# Nanobody variants against a Brevundimonas toxin

Target toxin: MSGYRLSKEASEDLVAIYIQGHDQFGPRQADRYQDELDALFRRLAASPGMARLRLEYDPPIRVFAFKAHVIVYDQEHDGVLIQRVRHGHEDWQGATGDERSEP

Starting nanobody (VHH): EVQLLESGGGEVQPGGSLRLSCAASGFTIFQVAQSWYRQAPGKQREWVSVIRILGRTYYAESVKGRFTISRDNAKNTLYLQMSSLRAEDTAVYYCAKGNPLTRSDEESFFDYWGQGTLVTVKP

A model of the two together, with the target as the first chain:
Amino acid sequence: MSGYRLSKEASEDLVAIYIQGHDQFGPRQADRYQDELDALFRRLAASPGMARLRLEYDPPIRVFAFKAHVIVYDQEHDGVLIQRVRHGHEDWQGATGDERSEP
Amino acid sequence: EVQLLESGGGEVQPGGSLRLSCAASGFTIFQVAQSWYRQAPGKQREWVSVIRILGRTYYAESVKGRFTISRDNAKNTLYLQMSSLRAEDTAVYYCAKGNPLTRSDEESFFDYWGQGTLVTVKP
Repeated sequence: MSGYRLSKEASEDLVAIYIQGHDQFGPRQADRYQDELDALFRRLAASPGMARLRLEYDPPIRVFAFKAHVIVYDQEHDGVLIQRVRHGHEDWQGATGDERSEP
Repeated sequence: EVQLLESGGGEVQPGGSLRLSCAASGFTIFQVAQSWYRQAPGKQREWVSVIRILGRTYYAESVKGRFTISRDNAKNTLYLQMSSLRAEDTAVYYCAKGNPLTRSDEESFFDYWGQGTLVTVKP
């Protein structure tokens, strides 16, 4: 209804992020980052146009940079679908738009 | 498809114990937060406990020291071990599935719920 949904891939990305953060920085920092990501996704759901629609991808996607990660998402009727959560320069393809031919 | 099926409810005397089970299908339980909620007649549903990925657990103050949430990953089943039960623990108990970011008390992010199992603590 309101808020955000996660793709299966985004859910798996978030599990990996939490495990890595827990191992590197401990449970308190990992929990804090999870809270920050939740708050971010709620803000994106309230204002999906916060990130511009990137027409250079096919299909077009929205991409928001947050700390060490990049959030790939689509607008829905009353919220957003989080497609991927990738490390900042790890994978610019993190969404369905990576099938486009090269420029 | 996601399904959650609670069992193990029943009648018990004050100070007694019960173990609730929630068999899950359609997802892998260790990859999400799972929670127990309860609803007494005429009251709002209230959070009881959550287990997050990596097995971290949190409890409502009213149940700390008396209830234990756990999971058996091989059986894809969530448990709530209740002990030192009191009359105020009488409620329908629900298990719920969240996502990796689900906070311990944020009901709106639990997107799948079981049918509930009734626990009655008699005087």

The site was mostly helical, with a hydrophobic face (target L14, V15, Y18, L37 and F41) bordered by the acidic D31, D35 and D38. From the binder's CDR2, I53 and L54 lay against target Y18, while R52 and R56 formed salt bridges with target D31. From CDR3, P100 and L101 covered the hydrophobic face, R103 paired with target D35, and E106 and F109 met target R42. Numbering is sequential along each chain and follows no antibody scheme.

Every structure and binding outcome here came from computation rather than experiment. Each trial mutated the incumbent, the best binder design up to that point.

## CDR3 and the patch around target Y18

In trial 1, L101F with F109Y, the predicted interaction with the target suffered. Binder L101 had nestled among target L14, L37 and F41, and F109 had rested on target R42. The variant could not be placed reliably, so its contacts were unknown and neither mutation could be singled out.

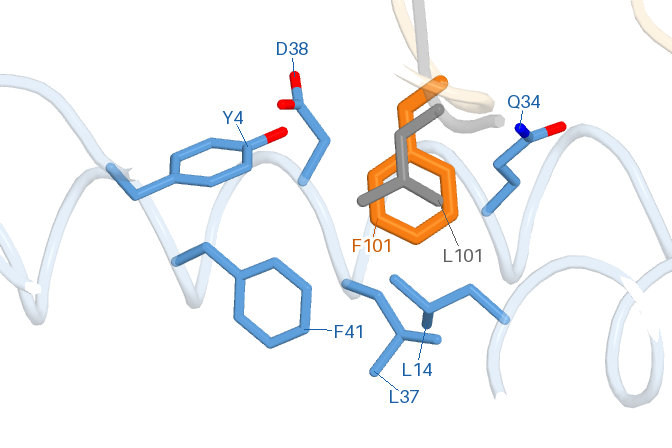
L101F near target L14, L37 and F41, with the old side chain gray, the new one orange and target residues blue. In every panel, a dashed line is a polar contact in that particular model; the discussion ignores those that don't recur across predictions.

Predicted binding by the R103K/F109R variant, trial 2, resembled that of the incumbent. Lysine preserved the salt bridge to target D35. Binder R109 gained a hydrogen bond to target Y4 and a salt bridge to D38, but brought its positive charge near R42. Elsewhere, binder R56 lost its hydrogen bond to target Y18. Gains and losses may have cancelled, and the starting design stayed.

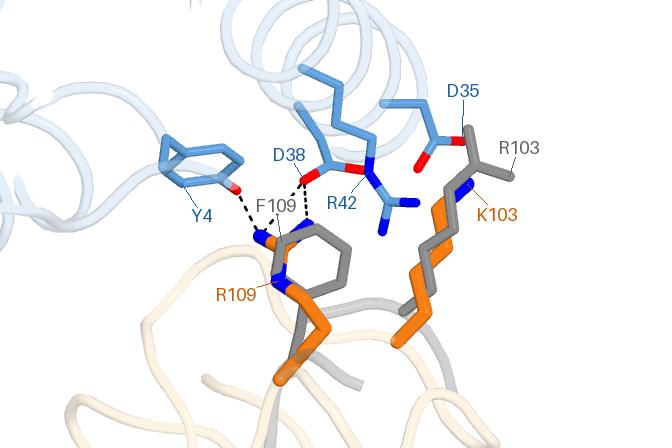
F109R and R103K with target Y4, D35, D38 and R42.

Trial 3, I53L with D105V, gave a stronger predicted binder. Leucine covered target V15 and Y18 as isoleucine had, and position 105 made no lasting contact in either form. Binder R103, however, gained a salt bridge to target D31. Removing a nearby negative charge may have freed that arginine, although the mutations were not tested separately. Both were carried forward.

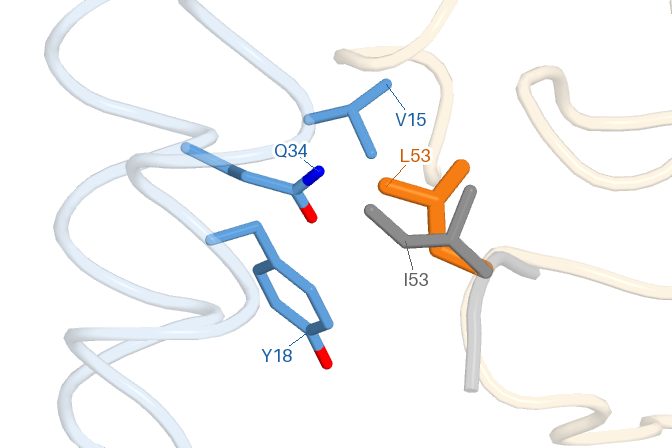
I53L beside target V15, Y18 and Q34.

## Target aspartates D31 and D35

With R52Q and R103K in trial 4, the modelled interaction suffered badly. Binder R52 had paired with target D31 and hydrogen-bonded to target Q34, while R103 had spanned both aspartates. No dependable complex emerged. Since R103K had been tolerated in trial 2, suspicion fell on R52Q, though the background had changed.

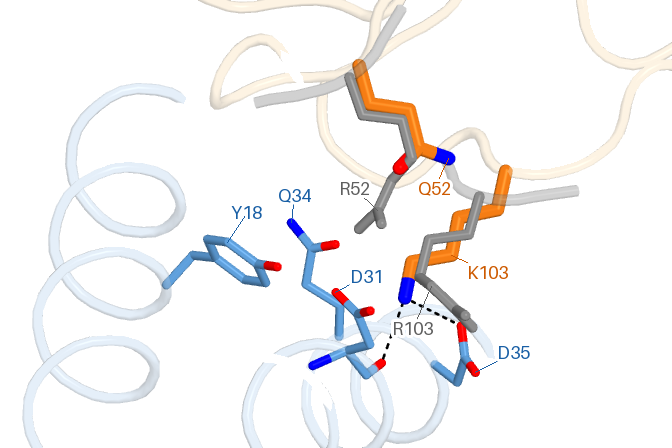
R103K and R52Q with target Y18, D31, Q34 and D35.

Computed binding by R103Y alone, trial 5, trailed far behind that of the incumbent. The variant's placement was uncertain, but tyrosine could not have reproduced the salt bridges to target D31 and D35. A flexible, positive side chain probably suited this acidic surface better than a neutral ring.

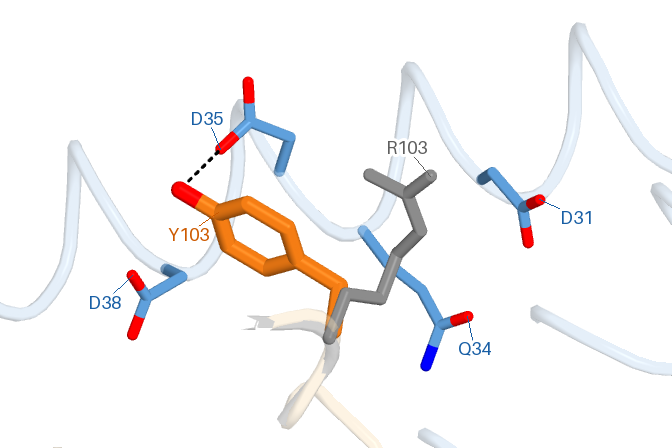
R103Y near target D31, Q34, D35 and D38.

## The hydrophobic face and its polar border

The L54I/L101H variant of trial 6 was predicted to be a much weaker binder. Binder L54 had leaned on target Y18 and H22, and L101 had occupied the patch around target L14, L37 and F41. No trustworthy arrangement replaced them. Burying a polar histidine may have been costly, but the altered branching at position 54 could also have mattered.

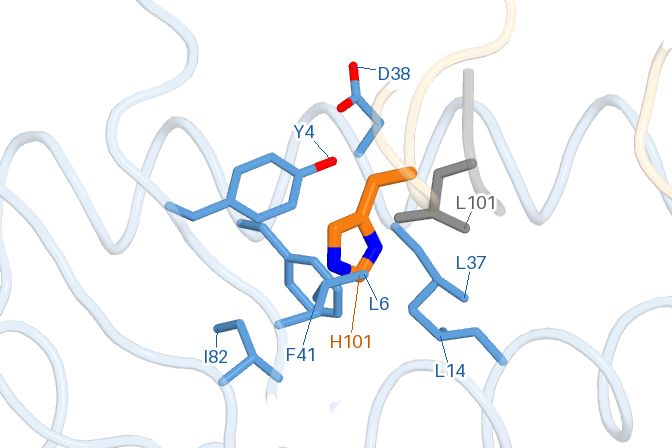
L101H, laid onto the earlier design's pose, among target L6, L14, L37, D38 and F41.

Trial 7 combined Q31Y with P100L, and the predicted interaction deteriorated sharply. Binder Q31 had touched target V15. Binder P100 had fitted against target S11, L14 and V15, its backbone hydrogen-bonded to target Q34. The larger replacements may have crowded this surface, though there was no reliable structure to confirm it.

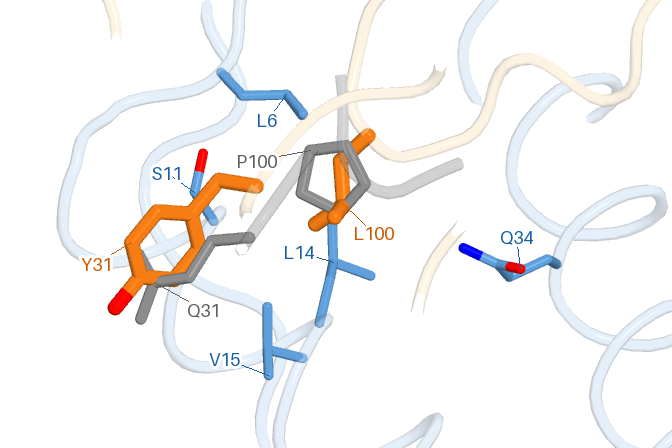
P100L and Q31Y with target L6, S11, L14, V15 and Q34.

In trial 8, expected binding by P100I with F110Y fell short of the incumbent's. Isoleucine retained the contacts with target L14 and V15 and the backbone hydrogen bond, but lost target S11. Position 110 stayed off the interface. Together with trial 7, this suggested that proline's compact ring or its restraint of the loop was useful.

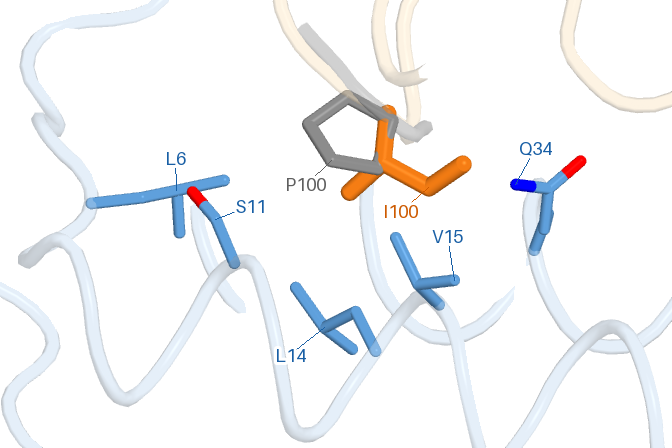
P100I beside target S11, L14, V15 and Q34.

R52N, trial 9, made a far weaker binder in the prediction, with no well-defined docking. Asparagine is shorter than arginine and uncharged, so it probably could not maintain the links to target D31 and Q34. This single mutation showed that position 52 mattered in this incumbent.

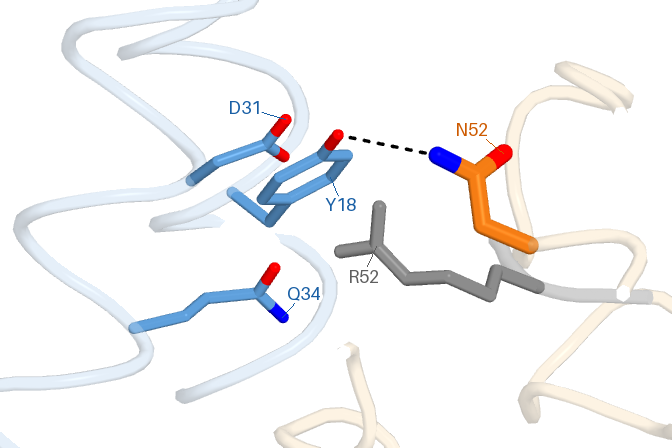
R52N near target Y18, D31 and Q34.

When trial 10 paired L101F with S108N, the computed interaction suffered heavily. Binder S108 had only grazed target M1 and S2, whereas L101 had sat against the hydrophobic face. The new contacts could not be established. Every variant replacing L101 had fared poorly, hinting at a fit specific to leucine, although each carried another mutation.

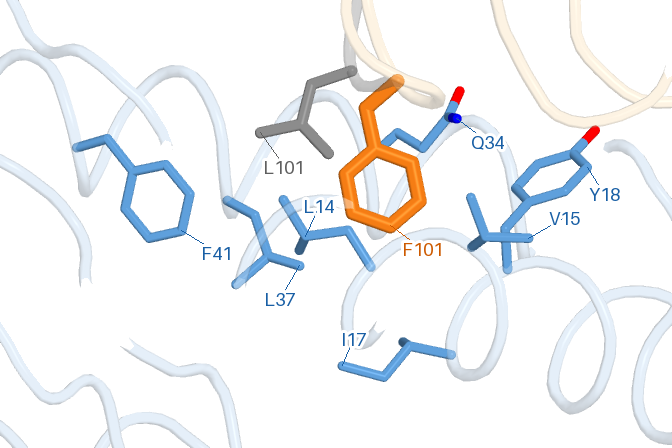
L101F among target L14, Y18, Q34, L37 and F41.

## Charged contacts and the surrounding rim

Modelled binding by Y58L, trial 11, was about level with the incumbent's. The tyrosine had only brushed target D31, and leucine made no persistent contact, so the ring appeared to contribute little. The mutation was not kept.

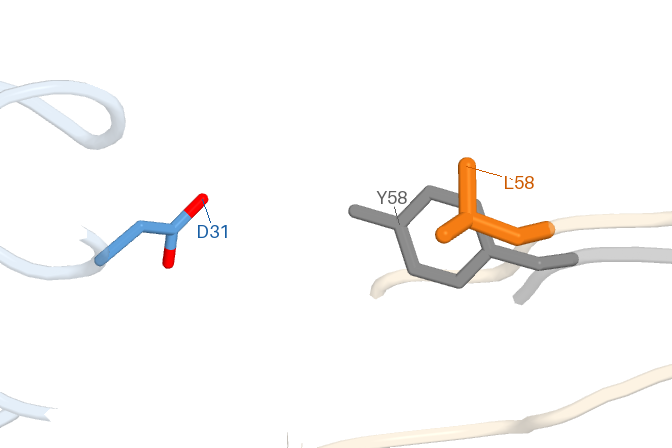
Y58L with target D31.

G55D with F109Y, trial 12, was a much stronger predicted binder. Position 55 had no stable contact before or after, and Y109 lay against target R42 as phenylalanine had. An aromatic face suits arginine's flat charged group, but both rings offer one, so the contacts did not explain the gain or assign it to either mutation. Both entered the incumbent.

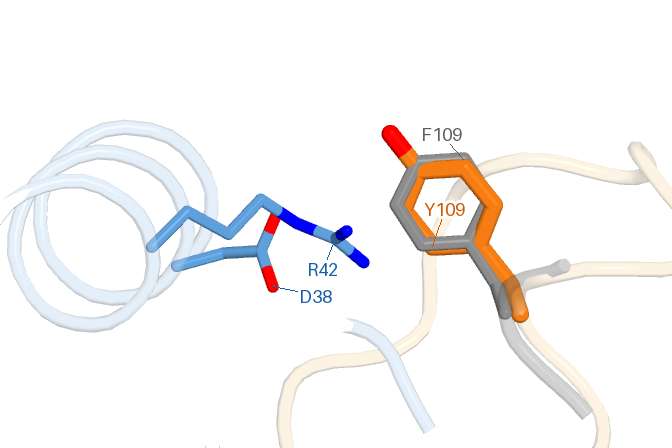
F109Y beside target D38 and R42.

In trial 13, R52Y with R103S, the predicted interaction weakened. Binder Y52 lost the arginine's links to target D31 and Q34. Binder S103 hydrogen-bonded to target D35, in place of salt bridges to D31 and D35. Losing positive charge opposite these aspartates was a plausible cause.

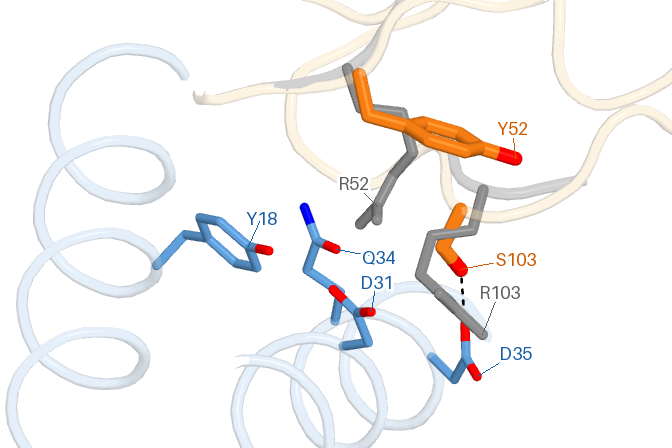
R103S and R52Y with target Y18, D31, Q34 and D35.

Computed binding by A33N, trial 14, lagged far behind the incumbent's. Neither side chain steadily touched the target, though binder R103 stopped resting on target Q34. That change alone hardly explained the drop. The larger, polar residue may have disturbed the packing of the binder's own loops.

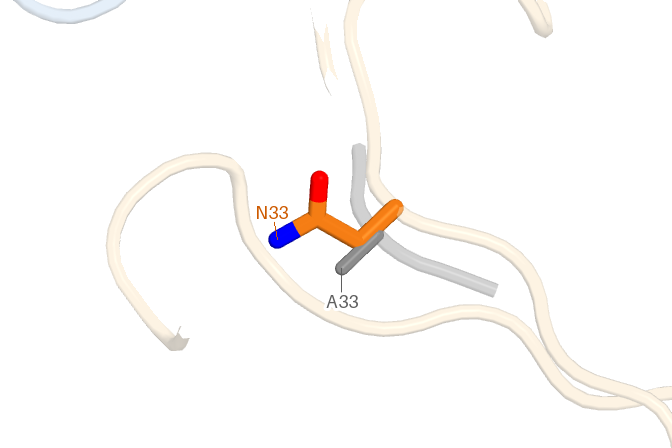
A33N, with no target residue close enough to draw.

As a variant of the incumbent, Y58E in trial 15 was a stronger predicted binder and was carried forward. Neither residue held a target contact, and binder R52 actually lost its salt bridge to target D31, leaving the gain unexplained. Glutamate may have reorganized nearby binder arginines in a way that the neutral leucine of trial 11 could not.

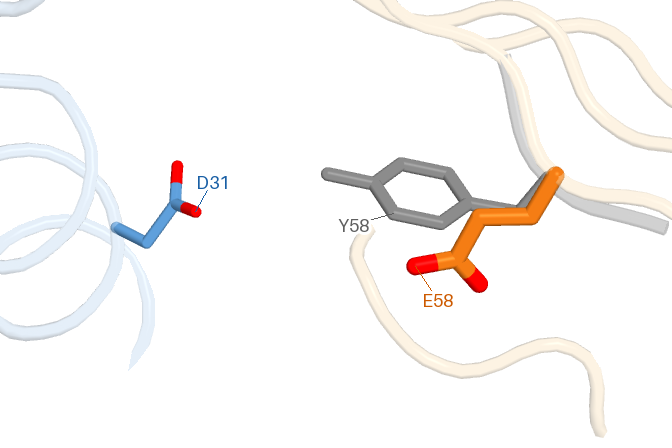
Y58E with target D31.

With Q34M in the binder's CDR1, trial 16, the modelled interaction was essentially unaffected. Neither glutamine nor methionine engaged the target consistently, and the incumbent stayed.

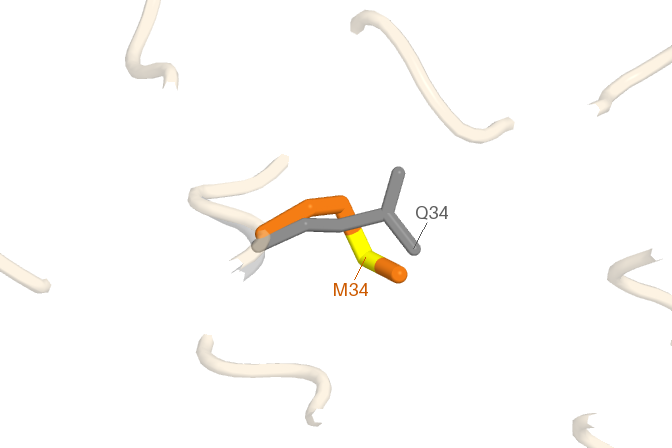
Binder Q34M, with no target residue near enough to show.

## The whole interface

The best design came from trial 15 and carried I53L, G55D, Y58E, D105V and F109Y. Its predicted binding far surpassed that of the start, and its interface was modelled with confidence.

Final nanobody: EVQLLESGGGEVQPGGSLRLSCAASGFTIFQVAQSWYRQAPGKQREWVSVIRLLDRTEYAESVKGRFTISRDNAKNTLYLQMSSLRAEDTAVYYCAKGNPLTRSVEESYFDYWGQGTLVTVKP

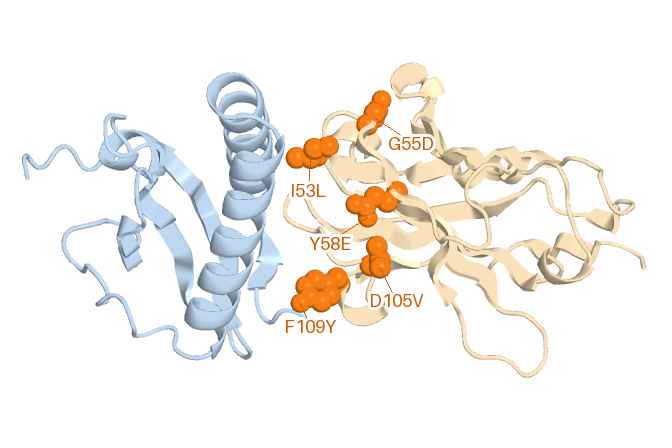
The whole final complex, with the target pale blue, the binder pale orange and side chains that differ from the start as orange spheres.

The predictions favored a nonpolar center of modestly sized side chains: binder P100 against target S11 and V15, L101 among target L14, L37 and F41, and L53 and L54 around target Y18. At the acidic border they favored long, positive side chains, with binder R56 on target D31 and R103 spanning D31 and D35. Binder R52 was also best retained, since every variant replacing it did worse, although its salt bridge was absent from the final model.

At the rim, the preferred design set aromatic Y109 against target R42 and carried D55, E58 and V105 outside steady contact. Of these, only E58 was shown to help on its own. The predictions argued against neutral replacements at binder positions 52 and 103, against asparagine in place of the small A33 and, on evidence from paired mutations only, against larger aliphatic residues at 100 or aromatic rings at 101.